# Nanobody substitutions against a Streptomyces SDR oxidoreductase

The target is an SDR family NAD(P)-dependent oxidoreductase from Streptomyces, possibly a single domain of it: MATPSESTVENLQPQIEYNFYGAVTAARAVLPAMREAGAGTLLFTTGGGSINPVPMLGNVNAAAGALRNWVLNLHNELAGSGVYAAHVAISTWIGDDGPEGIPAATPDQIAPLYWDLHERRDQPEAVFTG

The starting nanobody, numbered sequentially along its chain, is: EVQLVESGGGLVQPGGSLRLSCTTSTSFFKRFLLGWYRQAPGKQRELVASILSETSTDYADSMKGRFTISRDNARNTVFLEMNNLTTEDTAVYYCNALLLYLGSPLGQYWGQGTQVTVSS

Structure prediction before any mutation:
């Protein structure tokens, strides 16, 4: 993890590859079939740093921000096609094993948000805070 | 329960040095952005220094060169070395731990503070 001024290509590259290129690769694998079917849902998850900067996490959040921006553009591109894409920011501890006093939610408590997005298909972005 | 316990405060003459320690027993220590803050009477609490790793630290401008923050993850302890103290450094010093998760701060914990008094 690094601040922006301490970031190097070398310490940014794994973050970009894992958190951004991985999502792009997955989308490219499924979009042709979804477009042909006129149906499909792509939900992309980041932490809250994609939206709200944290100075000492500049390299991790740069990758998350890139994914967020890319997904928002994808949502608009797919309008009218029957394929829905959205970004979800998770700003809570996931699970029941977090530190005392910290907001937390289990996957079962988070999943309804994803299902609602899939069913409504109209919001490009949602934020879960617990 | 995450509890932060400060120690090492006290009375010191101008020009002197002190080392503050803050210890906790949580398994989440490595996920914290750790910091020292201070509050003098009648003033707002201000950041002194913060540390995420040995290579990622931040210091308030007036403390640079005099104060050093460090952390020992094996002992769940964060330190503040304070050198060349002046009466203007008199304050209660607080340990702070900010939980970082998925690129976001989710919450923070404060110690109860330790008094540092610089007086001749």
């Amino acid at each position: 993890m690094a601040t922006p001024s301490e970031s190097t290509v070398e310490n940014l590259q794994p973050q970009i590859e894992y958190n951004f290129y991985g999502a792009v690769t997955a989308a490219r694998a499924v979009l042709p079939a979804m477009r042909e079917a006129g149906a499909g849902t792509l939900l992309f998850t980041t932490g809250g740093g994609s939206i709200n900067p944290v100075p000492m996490l500049g390299n991790v959040n740069a990758a998350a921000g890139a994914l967020r921006n890319w997904v928002l553009n994808l949502h608009n591109e797919l309008a009218g096609s029957g394929v829905y894409a959205a970004h979800v920011a998770i700003s809570t501890w996931i699970g029941d094993d977090g530190p005392e006093g910290i907001p937390a939610a289990t996957p079962d408590q988070i999943a309804p948000l994803y299902w609602d997005l899939h069913e409504r298909r109209d919001q490009p972005e949602a934020v879960f805070t617990g | 329960e995450v509890q932060l316990v400060e120690s090492g405060g006290g009375l010191v003459q101008p020009g002197g040095s002190l080392r503050l320690s803050c210890t906790t027993s949580t398994s989440f220590f490595k996920r914290f952005l750790l910091g020292w803050y201070r509050q003098a009477p009648g003033k707002q609490r201000e950041l002194v220094a913060s540390i995420l790793s040995e290579t990622s630290t931040d210091y308030a401008d007036s403390m640079k060169g005099r104060f050093t923050i460090s952390r020992d993850n094996a002992r769940n302890t964060v330190f503040l070395e304070m050198n060349n103290l002046t009466t203007e450094d008199t304050a209660v010093y607080y340990c702070n731990a900010l939980l970082l998760y998925l690129g976001s701060p989710l919450g923070q914990y404060w110690g109860q503070g330790t008094q540092v008094t610089v007086s001749s």

Every structure and binding outcome described here came from computation, and none was measured in an experiment.

## The CDR3 loop and its neighbours

The first mutant, P105A, was predicted to bind better than the starting design. The binder's Pro105, in CDR3, had rested against Val54 in a target loop, and alanine kept that contact, while the binder's Leu102 lost its contact with the target's Ile90. These contacts did not explain the gain, though removing proline's ring may have let the backbone settle more comfortably. This mutant became the running best.

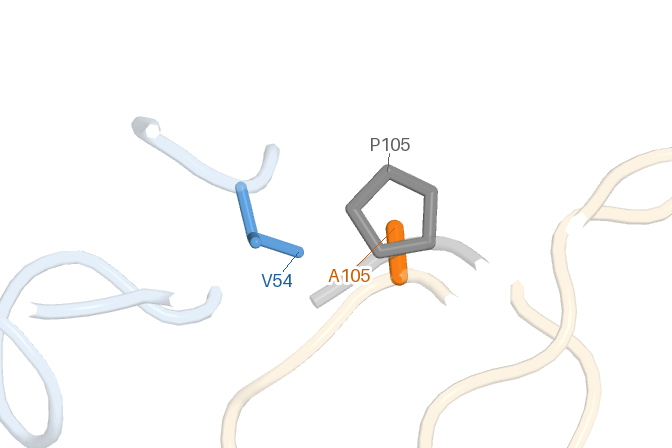
P105A beside the target's Val54, with the old side chain in gray, the new one in orange and target residues in blue. Dashes in these pictures mark polar contacts in a single prediction; the text follows the consensus of the predictions, so the two can differ.

Computed for F28L, S104E and L106D together was far weaker binding, and the mutant could not be placed reliably on the target. In the running best, Phe28 of CDR1 lay against the target's Trp93, Gly98 and Pro99. In CDR3, Ser104 hydrogen-bonded to the backbone of the target's Gly48, and Leu106 nestled among its Ser91, Thr92, Trp93 and Ile102. Burying an aspartate in that largely nonpolar site would probably be costly, but the loss could not be assigned to one substitution.

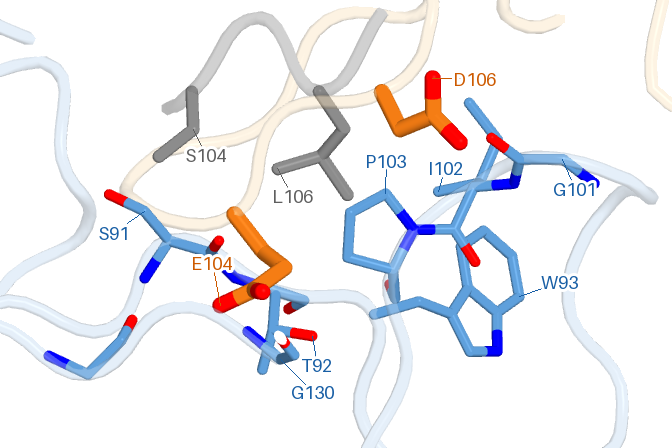
L106D and S104E, with the mutant laid onto the earlier design's pose, shown with target residues including Ser91, Thr92, Trp93 and Ile102.

The predicted outcome of R31Q, L100R and L106M was a large loss of binding, again without a trustworthy model of the complex. The binder's Arg31, in CDR1, had leaned on the target's Trp93, and its Leu100, in CDR3, on the target's Leu57. Arginine at 100 brought a charge to a hydrophobic contact, while methionine at 106 kept leucine's greasy character but changed its shape. Either could have hurt, as could the shorter glutamine at 31.

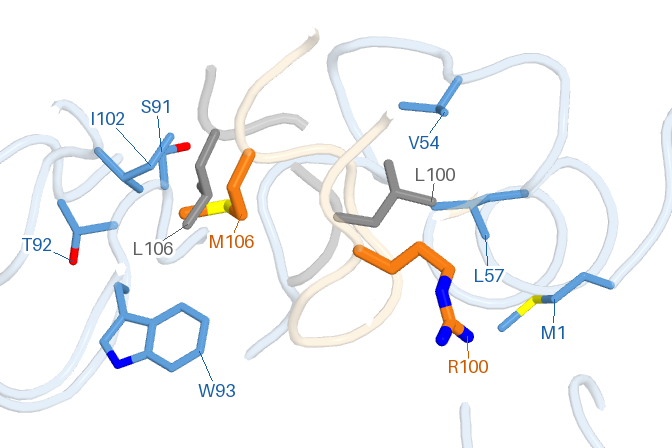
L106M and L100R, shown with target residues including Leu57, Thr92, Trp93 and Ile102.

## Position 28 in CDR1, alone and with CDR3

With F28Y and A105P in place, the binder was expected to bind worse than the running best. Tyr28 kept phenylalanine's contacts with the target's Trp93, Gly98 and Pro99 and added a hydrogen bond to the backbone of Asp97. The binder's Leu99 also reached Trp93, and the restored Pro105 still met Val54. Since A105P undid the earlier gain, it may have accounted for the decline, leaving tyrosine's own effect uncertain.

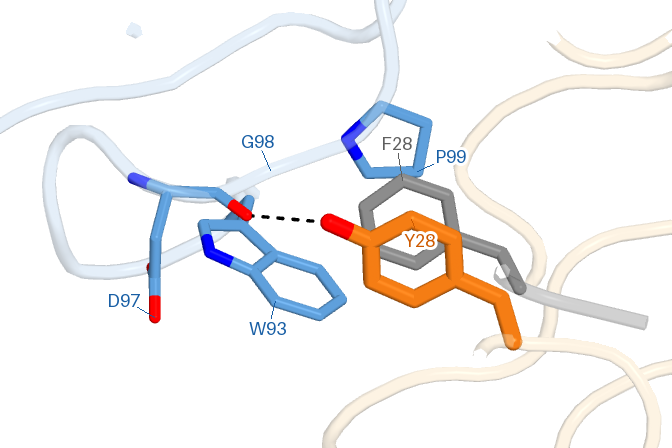
F28Y beside the target's Trp93, Asp97, Gly98 and Pro99.

The mutant combining F28Y, G103A and S104L was predicted to be far worse than the running best, and its position on the target was unresolved. The binder's Gly103 had used its backbone to hydrogen-bond with Gly49 and Asn61, both in target helices, while Ser104 bonded to Gly48. Such a close backbone approach may leave little room for a methyl group at 103 or a leucine at 104. Tyr28 had been compatible with a bound model in the previous mutant, which cast more suspicion on the CDR3 pair.

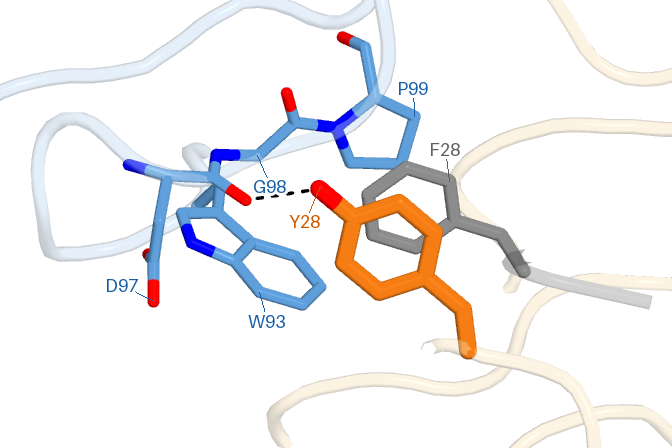
F28Y shown with Trp93, Asp97, Gly98 and Pro99 of the target.

For F28R alone, the computation gave weaker binding. Arg28 still touched the target's Trp93 and Pro99, and it formed both a salt bridge and a backbone hydrogen bond with Asp97, but phenylalanine's contact with Gly98 was gone. A flat ring probably suited this stretch of loop better than a flexible, charged chain. Exposed salt bridges compete with water and often repay less than the packing they replace.

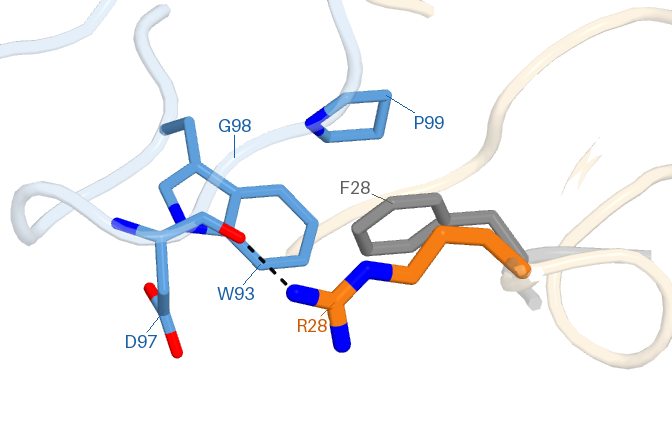
F28R beside the target's Trp93, Asp97, Gly98 and Pro99.

## CDR2 and the margins of the interface

T57M brought no real change in predicted binding. The binder's Thr57, in CDR2, only grazed the target's Glu6 and Met56, and methionine did the same. A longer hydrophobic side chain apparently found nothing to settle against, and the running best kept its threonine.

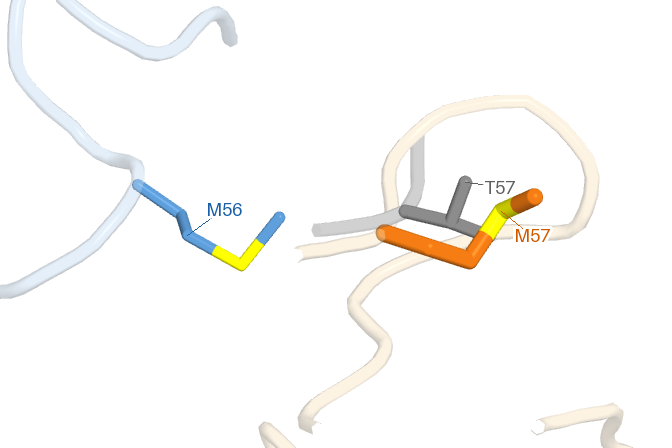
T57M near the target's Met56.

With F32W, D58L and Y109F in place, the binder was predicted to bind the target better. Phe32 in CDR1 and Asp58 in CDR2 had made no consistent contact, whereas Trp32 reached the target's Pro99 and Ile102, and Leu58 met its Thr3. In CDR3, Phe109 gave up tyrosine's hydrogen bond to the backbone of the target's Glu100 but stayed against Ile102. Added nonpolar contact was a plausible source of the gain, although no substitution was tested separately. All three were carried into the new running best.

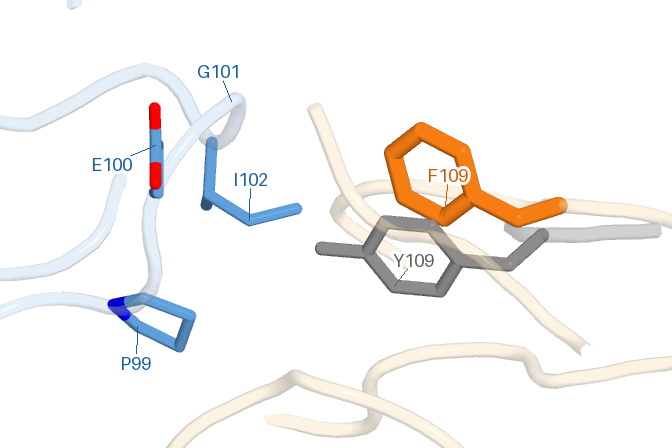
Y109F beside the target's Pro99, Glu100, Gly101 and Ile102.

Relative to that running best, S56M with A105W was predicted to be far worse, and no dependable bound structure emerged. The binder's Ser56, in CDR2, had merely brushed the target's Met1, while Ala105 sat against Val54. Tryptophan may have been too bulky for a site where alanine had outperformed proline, though a contribution from S56M could not be excluded.

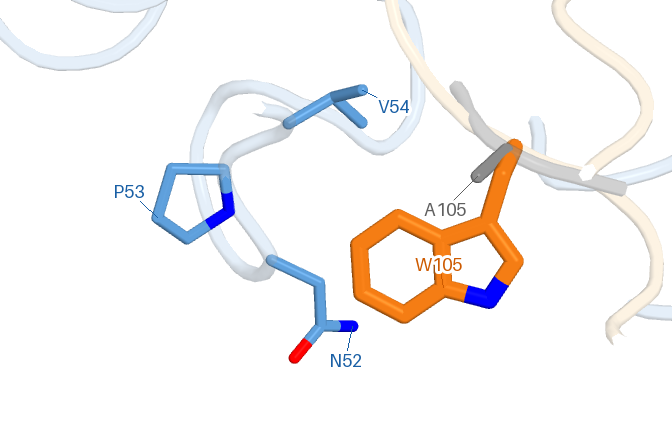
A105W beside the target's Asn52, Pro53 and Val54.

Computed for S104G was essentially unaltered binding. Glycine removed the serine's hydrogen bond to the backbone of the target's Gly48, leaving only glancing contact with Gly48, Gly49, Val54 and Leu57. That bond therefore seemed dispensable, or its loss was offset by glycine's greater backbone freedom. The running best retained Ser104.

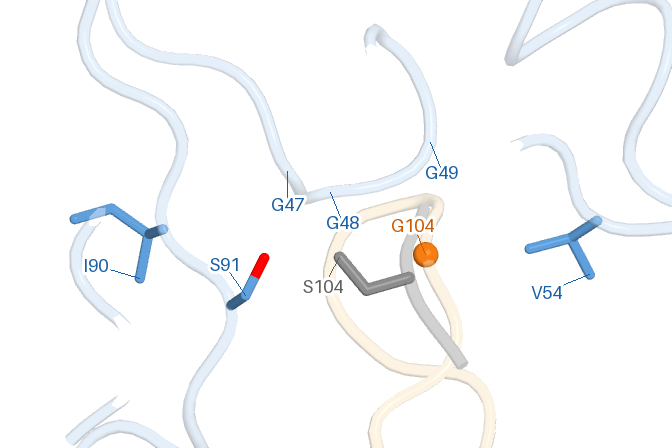
S104G shown with the target's Gly47, Gly48, Gly49, Val54, Ile90 and Ser91.

The outcome of S50Q was a predicted loss of binding. Neither serine nor glutamine at this CDR2 position made lasting contact with the target, so the contacts offered no explanation. The larger side chain may have disturbed the nanobody's own loops, and Ser50 was kept.

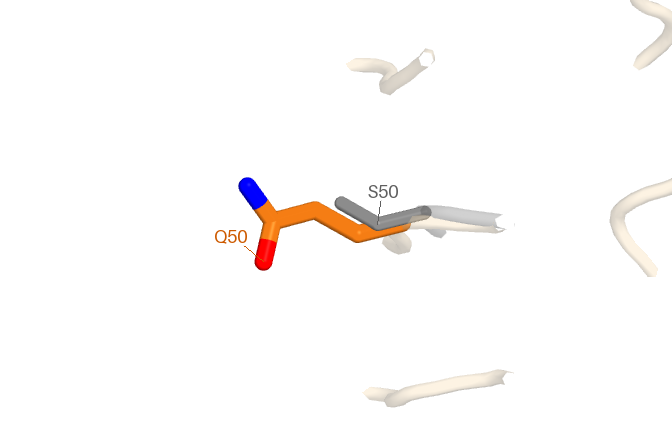
S50Q, with no target residue close enough to be drawn.

## Where CDR1 and CDR3 meet the target

With F28S, G103F and L106E in place, the binder was expected to bind far worse, and it could not be positioned with confidence. Serine removed the ring that by then lay along the target's Trp93, Asp97, Gly98 and Pro99. Phenylalanine added bulk where the binder's Gly103 approached Gly49 and Asn61, and glutamate put a charge in Leu106's site beside Trp93 and Ile102. Each was a credible cause, and their effects could not be separated.

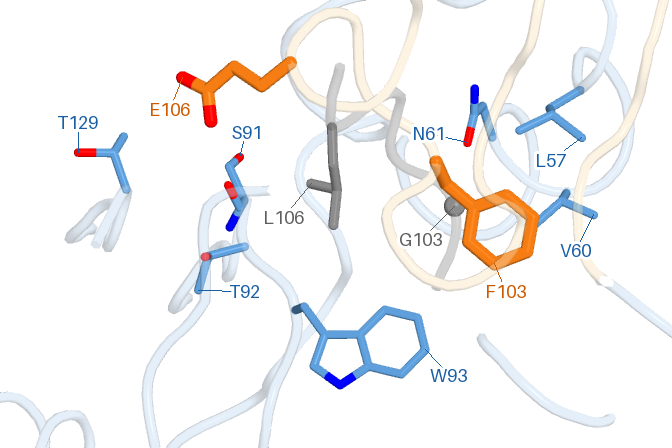
G103F and L106E, shown with target residues including Val60, Asn61, Thr92 and Trp93.

The mutant carrying Y101F, G103T and S104A was also predicted to be far worse than the running best, with no convincing placement on the target. The binder's Tyr101 had rested against the target's Thr92, Trp93 and Ile94 and hydrogen-bonded to the Ile94 backbone. Phenylalanine lacked the hydroxyl for such a bond, while threonine put a branched side chain at the close-fitting position 103. Since Ser104 had already given way to glycine without apparent cost, loss of its hydroxyl was the least likely explanation.

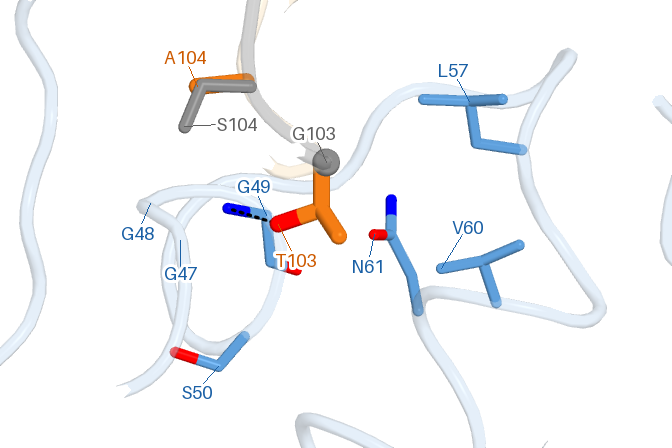
G103T and S104A, shown with target residues including Gly48, Gly49, Val60 and Asn61.

For F109E alone, the computed binding was far weaker. The binder's Phe109 had lain against the target's Ile102, but glutamate held no stable contact, and the binder's Leu52 also lost touch with the target's Met1. Both tyrosine and phenylalanine had covered Ile102, suggesting that this position needed a ring or similar nonpolar surface. Repulsion from the target's nearby Glu100 may have added to the penalty.

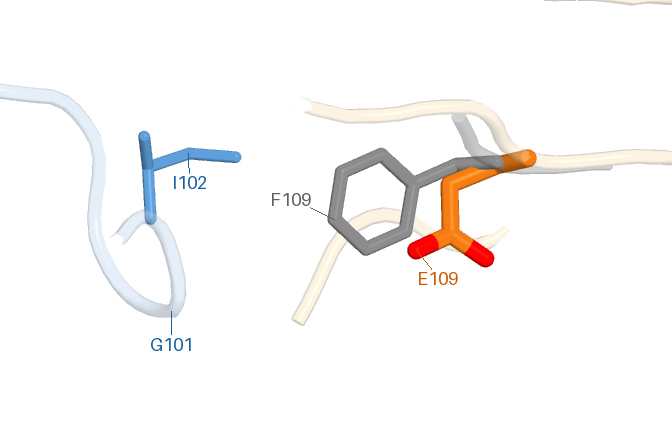
F109E beside the target's Gly101 and Ile102.

The outcome of R31L with S104G was a predicted gain in binding. Leu31 lay against the target's Trp93, as arginine had, while Gly104 again gave up the bond to Gly48 and only skimmed the surface. Because S104G alone had made no real difference to the same running best, R31L was the likely source of the gain, though the two might have cooperated. Leucine could cover the tryptophan ring without bringing a charge alongside it. Both substitutions entered the running best.

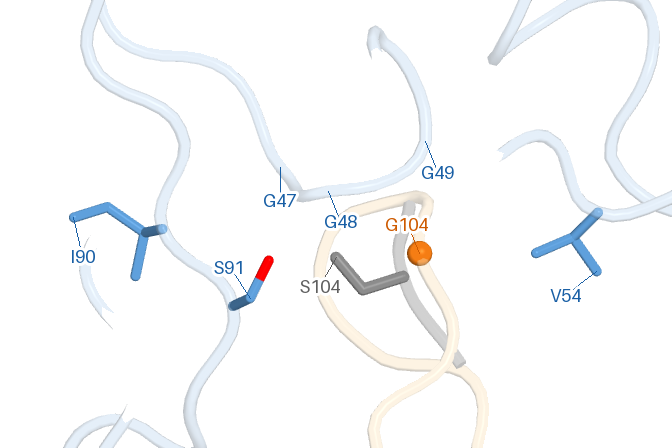
S104G near the target's Gly47, Gly48, Gly49, Val54, Ile90 and Ser91.

With S50K and Y101N in place, the binder was predicted to bind far worse, and the modelled complex was unreliable. Asparagine removed the ring with which the binder's Tyr101 met the target's Thr92 and Trp93, and it was probably too short to preserve the bond to Ile94. The binder's Ser50 had no regular target contact, but glutamine there had already been unfavorable, so lysine may have shared the blame.

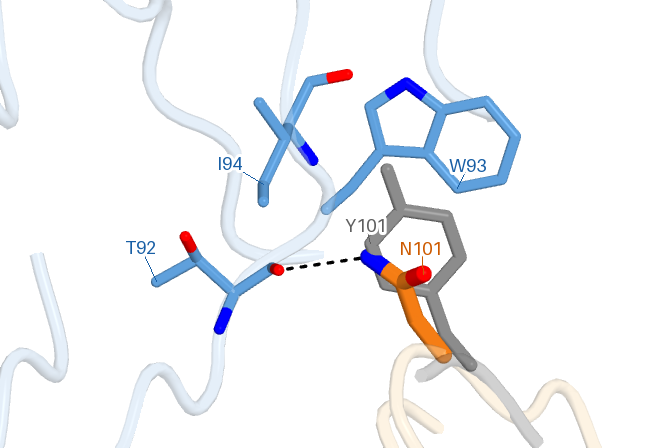
Y101N beside the target's Thr92, Trp93 and Ile94.

## The interface as a whole

The best design overall carried R31L, F32W, D58L, S104G, P105A and Y109F: EVQLVESGGGLVQPGGSLRLSCTTSTSFFKLWLLGWYRQAPGKQRELVASILSETSTLYADSMKGRFTISRDNARNTVFLEMNNLTTEDTAVYYCNALLLYLGGALGQFWGQGTQVTVSS

It was predicted to bind far better than the starting nanobody, with moderate confidence in the modelled interface.

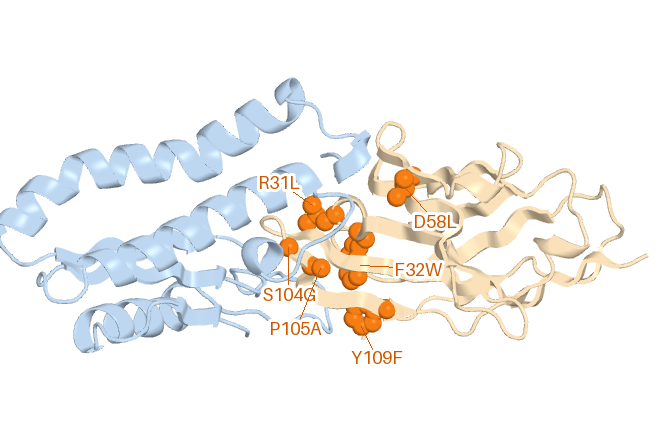
The whole final complex, with the target in pale blue, the binder in pale orange and the side chains that differ from the start as orange spheres.

The predictions favored nonpolar coverage of the target loop containing Trp93, Pro99 and Ile102. The binder's Phe28, Leu31, Leu99, Tyr101 and Leu106 gathered around Trp93, with Trp32 on Pro99 and Phe109 on Ile102. Aromatic rings suited positions 28 and 109, and leucine appeared to suit 31. Further hydrophobic contacts joined the binder's Leu33, Leu52, Leu100 and Leu102 to the target's Met56, Met1, Leu57 and Ile94, respectively.

The models also favored keeping the binder's Tyr101, bonded to the target's Ile94 backbone, and its Gly103, bonded through its own backbone to Asn61, along with Leu106. Every mutant that altered one of these fared far worse, although each carried other substitutions too. Small residues suited the neighboring positions, with glycine or serine at 104 and alanine at 105.

The predictions argued against charged residues at 28 and 109 and against enlarging Ser50. With less certainty, they argued against charges at 100 and 106 and bulk from 103 to 105. For this target, they generally favored well-fitted hydrophobic contact over an added hydrogen bond or salt bridge.